The binder covered a largely hydrophobic surface on a polyketide cyclase from the TACK group, where a helical stretch rich in leucine and basic residues met neighboring strands and loops. All structures and binding outcomes described here came from computation, not experiment.

Target sequence: MTRIVQQFEVAAPPEKVFATISVPEKWPRWSTFVKQATSHGSTAHWIYDLGGMKVQSDSEIAELKENKVYEFRQTKGFMKEGDTRIEIHPSRKGSEVTWVTKYTLPYSYLGRLVDKLRAGKMFDKAIEDSVKNLKELLER

Starting minibinder: DDEQLEEMAKLLFLYARNSEDPEEQYEEVFRIFKEILEEEREELGLSEEEVEAQDRHYEKFKEYMEEQSKKYFKKKKEKEKEKEE

Structure prediction before any mutation:
Amino acid sequence: MTRIVQQFEVAAPPEKVFATISVPEKWPRWSTFVKQATSHGSTAHWIYDLGGMKVQSDSEIAELKENKVYEFRQTKGFMKEGDTRIEIHPSRKGSEVTWVTKYTLPYSYLGRLVDKLRAGKMFDKAIEDSVKNLKELLER
Amino acid sequence: DDEQLEEMAKLLFLYARNSEDPEEQYEEVFRIFKEILEEEREELGLSEEEVEAQDRHYEKFKEYMEEQSKKYFKKKKEKEKEKEE
Repeated sequence: MTRIVQQFEVAAPPEKVFATISVPEKWPRWSTFVKQATSHGSTAHWIYDLGGMKVQSDSEIAELKENKVYEFRQTKGFMKEGDTRIEIHPSRKGSEVTWVTKYTLPYSYLGRLVDKLRAGKMFDKAIEDSVKNLKELLER
Repeated sequence: DDEQLEEMAKLLFLYARNSEDPEEQYEEVFRIFKEILEEEREELGLSEEEVEAQDRHYEKFKEYMEEQSKKYFKKKKEKEKEKEE
């Protein structure tokens, strides 16, 4: 299982951050890797653009706490397993956000291959760039 | 399954093409893949059947990578001809 962690501050209150990140349909506005997303109750469908290749996944909400936690977990998709948890805490500048993505590729050797090639940097960079866009969107 | 393996080959091919030395990185993908399979065979004590499955997956991965290479350079050559015409 591979772990990507981003911790950052946003000059916006927790409710503004939550209102943006907890709505799948809004992710294409700031995320570099989500082309489209739709939600139906506690489930969502995602269309990703990974290196020019479009892939799809379905998710369910694993935890939802207003203005504090948004966590969704893959129920169907490209990965063997996938989970993204975003936690929001108040700070002096507005909000402190912790983003954790955990995933497992199919077959253990593919995960090790990605790690040794450092190709996981593509995923890290996609999240990093998306965090920058999120901050720009919210701090306007 | 074969679809997941094919998608990984596409991603790693594009990863290699976007590196500073695409030809070297392309070859590096295969060298590291073989190294990992050998390491797993030793670390996990894989059965003969499991080793054969790994070999089949490696050969399929190799085929998918070669297919991506052919598609990529065919499209590149076609775009170059369109610009000249």

The first step changed D to T at position 1 and E to D at position 28. The binder's terminal D1 had made a backbone hydrogen bond to target Y107, while E28, on helix 2, grazed target L117. The pair was predicted to be deleterious. No reliable pose emerged, so contacts could not explain why.

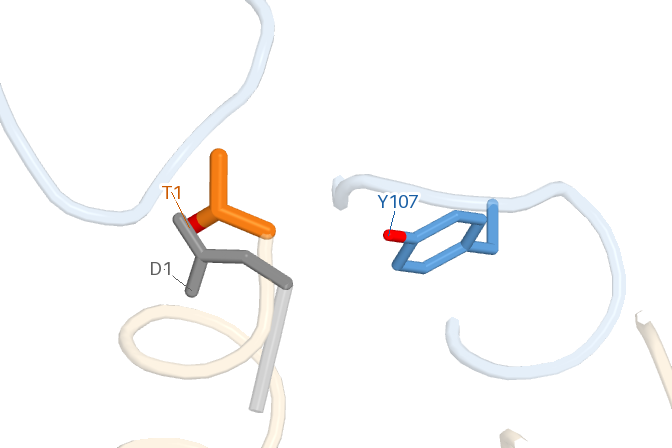
D to T at position 1 near target Y107, with the old side chain gray, the new one orange and target residues blue. Each close-up shows one of several predicted models, with close polar atoms joined by dashes; the text follows the consensus of the predictions, so the two can differ.

Next came L to F at position 11, on helix 1, where leucine had touched target L50, M53 and F78. Predicted affinity was higher, and this became the current lead. The ring kept M53 and reached target A119, M122 and F123, probably spanning the hydrophobic space between strand and helix more fully.

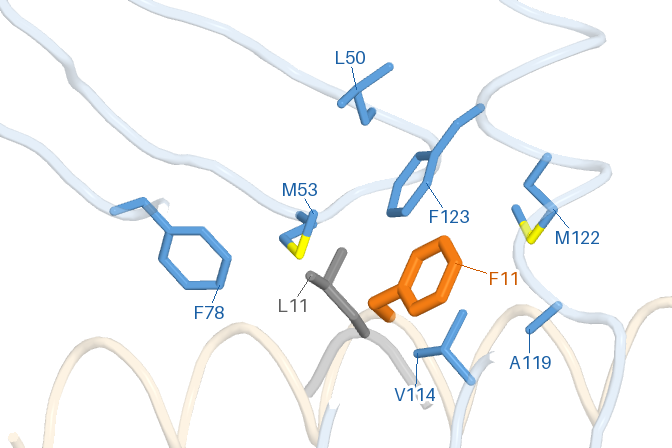
L to F at position 11 among target L50, M53, F78, A119, M122 and F123.

The third step changed E to Q at position 7, on helix 1. Glutamate had rested against target K54 and hydrogen-bonded to its backbone. The variant was expected to be a much stronger binder and was carried forward. Glutamine kept both interactions and added packing against target M53, V55 and F78, suggesting that a neutral amide suited these nonpolar neighbors better than a charge.

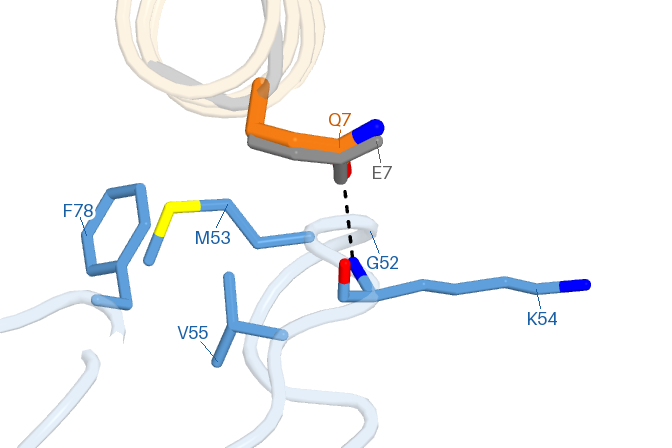
E to Q at position 7 beside target M53, K54, V55 and F78.

Y to L at position 15 replaced a helix 1 tyrosine that hydrogen-bonded to the backbone of target L117 and R118 and touched A119 and M122. By the model, this variant was far less likely to bind. It gave no dependable pose, though losing the hydroxyl and the ring's reach was a plausible cause.

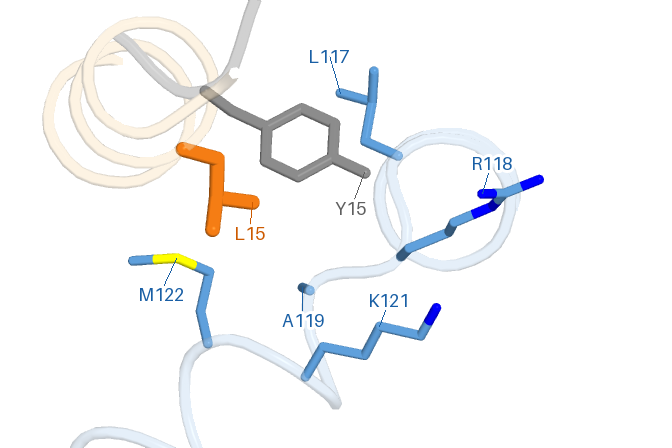
Y to L at position 15 near target L117, R118, A119 and M122.

On helix 2, I to H at position 32 came with I to L at position 36. Both isoleucines had touched target L113 and K116, the first also meeting L117 and the second Y109 and R112. Predicted affinity was much lower. H32 lost target L113, L36 lost Y109, and binder E40 lost its salt bridge to R112. Either histidine's polarity or leucine's different branching could have disturbed the fit.

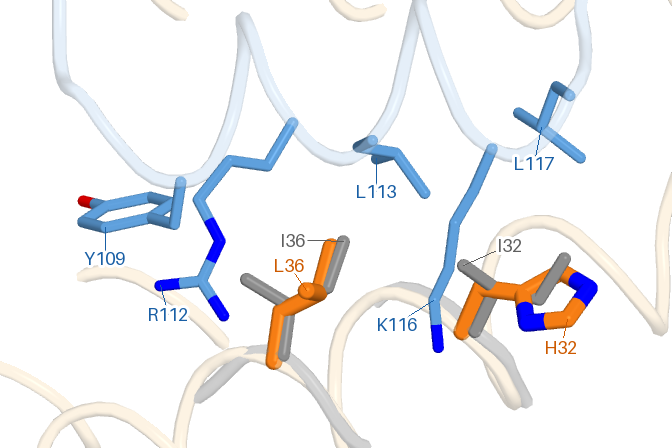
I to H at position 32 and I to L at position 36 against target Y109, R112, L113, K116 and L117.

The sixth step changed F to M at position 33, where the helix 2 ring lay against target Y109, L110 and L113. The result was expected to be a weaker binder. Methionine no longer reached L110, and its flexible chain probably covered the patch less well.

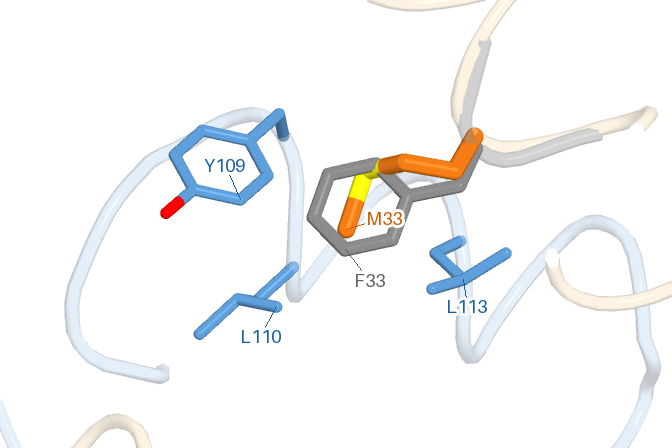
F to M at position 33 beside target Y109, L110 and L113.

L to V at position 14 was then paired with I to V at position 36. L14, on helix 1, had skimmed target G51 and G52, while I36 touched Y109, R112, L113 and K116. The pair was predicted to be beneficial and joined F11 and Q7 in the current lead. V14 settled against G51 and V36 gave up L113, while binder F11 gained target L50 and binder L12 gained target L117. Smaller side chains may have let the helices seat better, but neither mutation was tested alone.

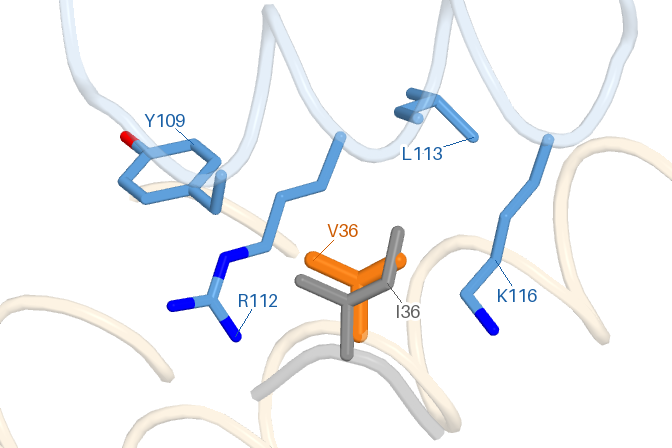
I to V at position 36 near target Y109, R112, L113 and K116.

The eighth step combined Q to M at position 4 with V to Q at position 36. Q4, on helix 1, had hydrogen-bonded to the backbone of target F78 and touched P106, while V36 met Y109, R112 and K116. Predicted affinity was far lower. M4 added target L105 but lacked the hydrogen bond, and binder Q7 and M8 both left F78. Since Q36 kept valine's partners, position 4 seemed the likelier cause, though it was not isolated.

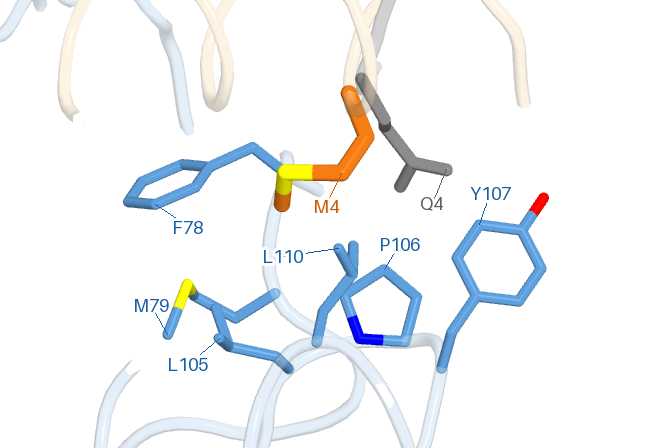
Q to M at position 4 near target F78, L105 and P106.

K to R at position 10 altered a helix 1 lysine that only brushed target G51, G52 and M53. The mutation was predicted to be neutral and was not kept. Arginine lay against G52, but its charge sat near target K54, perhaps cancelling any gain.

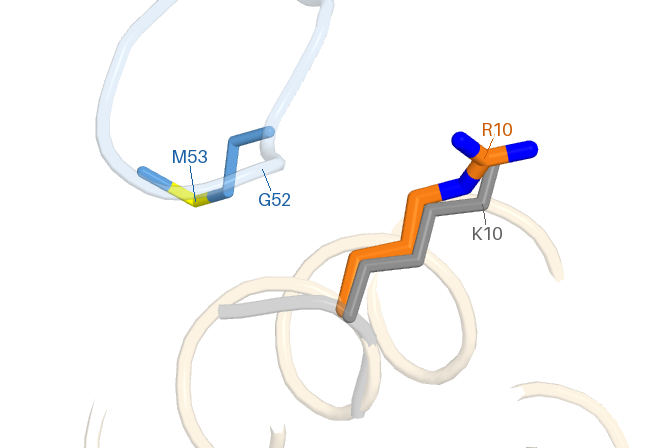
K to R at position 10 beside target G52 and M53.

L to A at position 37 shortened a helix 2 side chain resting on target Y109. The model made this design less likely to bind. Alanine held no lasting contact, and binder F33 lost target L110, suggesting that leucine both covered the tyrosine and supported nearby packing.

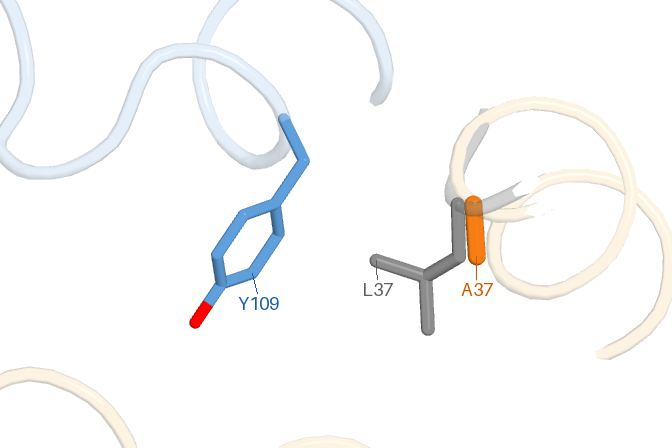
L to A at position 37 beside target Y109.

The eleventh step changed V to T at position 14, where valine touched target G51. Predicted affinity was about the same, and valine stayed. Threonine hydrogen-bonded to the G51 backbone and reached target M122, gains that may only have repaid the cost of taking its hydroxyl out of water.

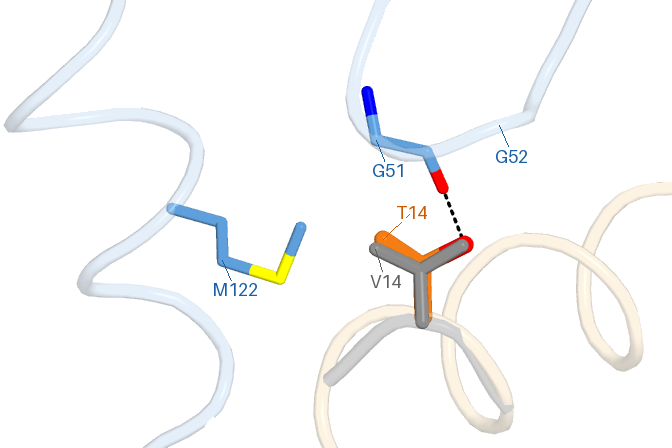
V to T at position 14 near target G51, G52 and M122.

K to Q at position 10 again replaced the lysine at the edge of target G51, G52 and M53. This mutation was predicted to be strongly deleterious. Glutamine hydrogen-bonded to the backbone of target G52 and K54 and touched M53, while binder F11 lost G51. These contacts did not readily explain so large a drop.

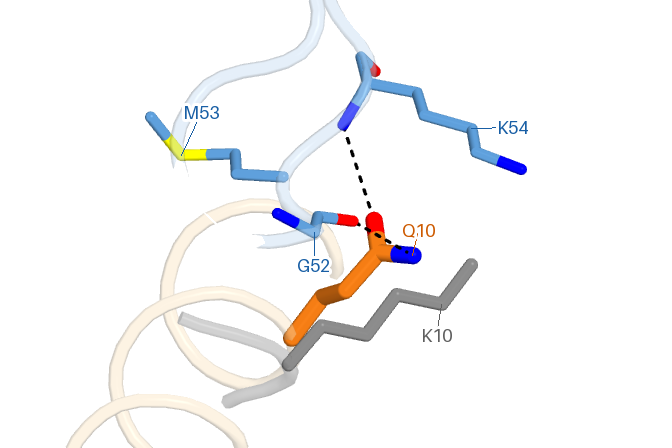
K to Q at position 10 beside target G52, M53 and K54.

F to L at position 33 came with V to K at position 36. F33 had covered target Y109, L110 and L113, and V36 had touched Y109, R112 and K116. The design was expected to be a far weaker binder. L33 lost L110, and K36 lost Y109 while staying beside R112 and K116. Reduced packing and charge repulsion could each have contributed.

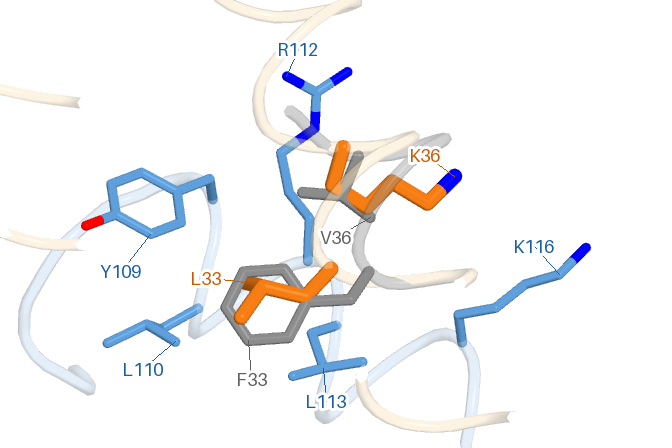
F to L at position 33 and V to K at position 36 against target Y109, L110, R112, L113 and K116.

The fourteenth step joined F to Y at position 11 with Y to M at position 15. F11 had contacted target L50, G51, M53, A119, M122 and F123, while Y15 hydrogen-bonded to the L117 backbone. Binding was much less likely, by the model. Y11 kept only F123, M15 met the target's own F33, M122 and F123, and binder Q4 and Q7 lost their hydrogen bonds. The binder had apparently shifted, perhaps through adding a hydroxyl at a nonpolar site, removing the tyrosine anchor, or both.

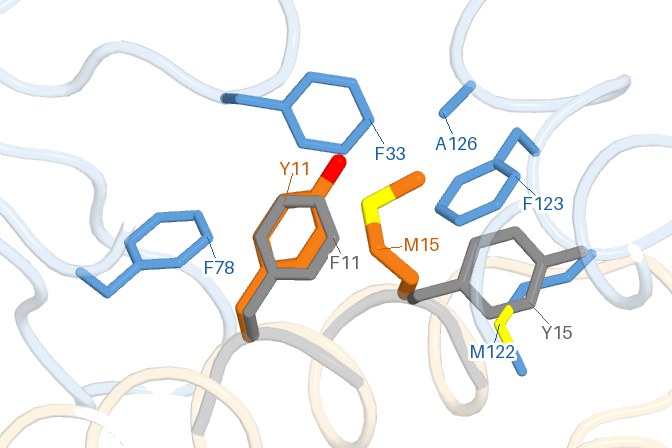
F to Y at position 11 and Y to M at position 15 near target F33, M122 and F123, with the old binder laid onto the new pose.

M to Y at position 8 replaced a helix 1 methionine touching target F78 and L110. Predicted affinity was much lower. Tyrosine added target L105 and P106 and hydrogen-bonded to the F78 backbone, but binder Q4 and Q7 lost their bonds to the target backbone. The bulky ring probably displaced its neighbors.

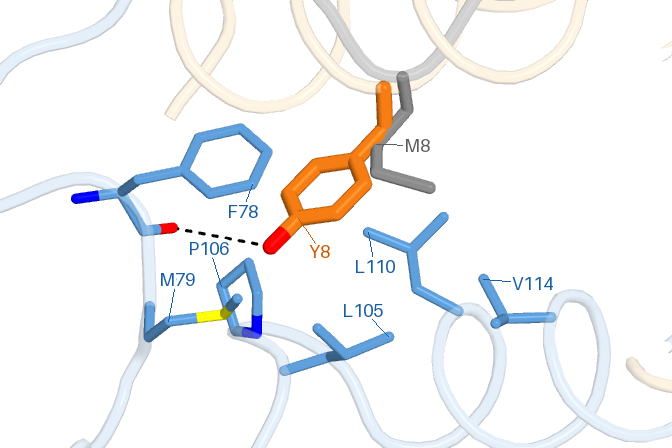
M to Y at position 8 among target F78, L105, P106 and L110.

Q to M at position 7 was combined with E to M at position 43. Q7 had bonded to the backbone of target K54 and touched M53, V55 and F78, while E43, on helix 2, formed a salt bridge with R112. The pair was predicted to be highly deleterious. M7 kept only V55 and F78, and M43 scarcely reached R112. Either lost polar interaction might have mattered.

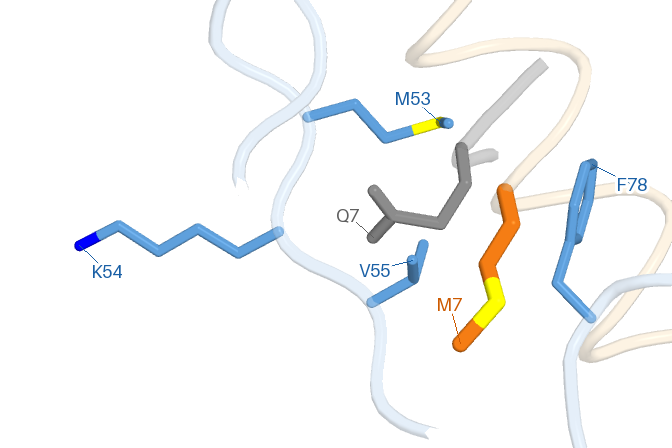
Q to M at position 7 beside target M53, K54, V55 and F78.

Q to E at position 7 and F to L at position 11 restored two starting residues. Q7 had lain along target M53 to V55, and F11 had bridged from target L50 to F123. The variant was expected to be a much weaker binder. E7 held only target F78, while L11 lost G51 and A119 and gained F78. This agreed with the earlier single mutations, which suggested that the amide and the ring each fitted better.

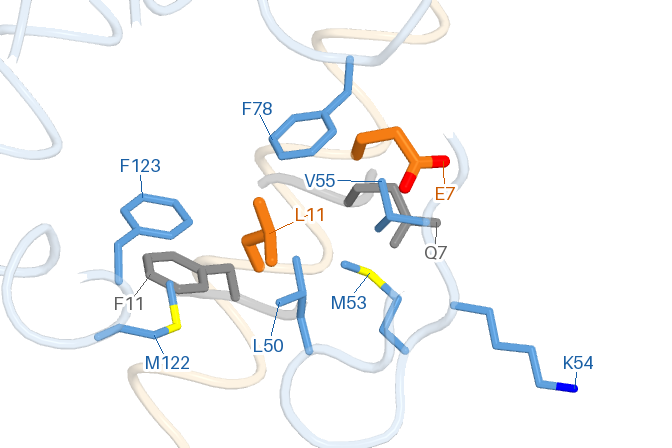
Q to E at position 7 and F to L at position 11 among target L50, M53, K54, F78, M122 and F123.

The best design overall was the lead from the seventh step, carrying Q7, F11, V14 and V36. Its interface was confidently modelled, and its predicted affinity was far higher than the starting design's.

Final sequence: DDEQLEQMAKFLFVYARNSEDPEEQYEEVFRIFKEVLEEEREELGLSEEEVEAQDRHYEKFKEYMEEQSKKYFKKKKEKEKEKEE

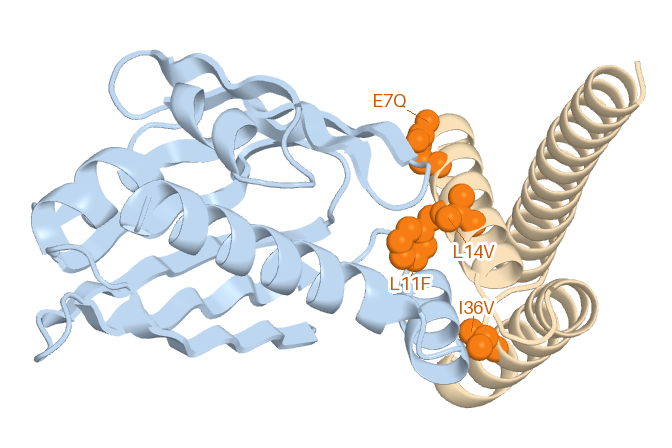
The final complex, with the target pale blue, the binder pale orange and the mutated side chains as orange spheres.

On binder helix 1, the predictions favored phenylalanine at position 11 to bridge the target's strand and helix, and side chains able to hydrogen-bond to the target backbone: glutamine at 7, tyrosine at 15 and probably glutamine at 4. Flexible methionine suited position 8, while 10 accepted lysine or arginine and 14 accepted valine or threonine.

On helix 2, they favored phenylalanine at 33 and leucine at 37 over the patch around target Y109. Isoleucine at 32, valine at 36 and glutamates facing target R112 and K116 also belonged to the preferred interface, on less direct evidence. The predictions argued against trimming positions 11, 15, 33 or 37, against tyrosine at 8 or glutamine at 10 despite their added hydrogen bonds, and, more tentatively, against a positive charge at 36 beside the target's basic residues.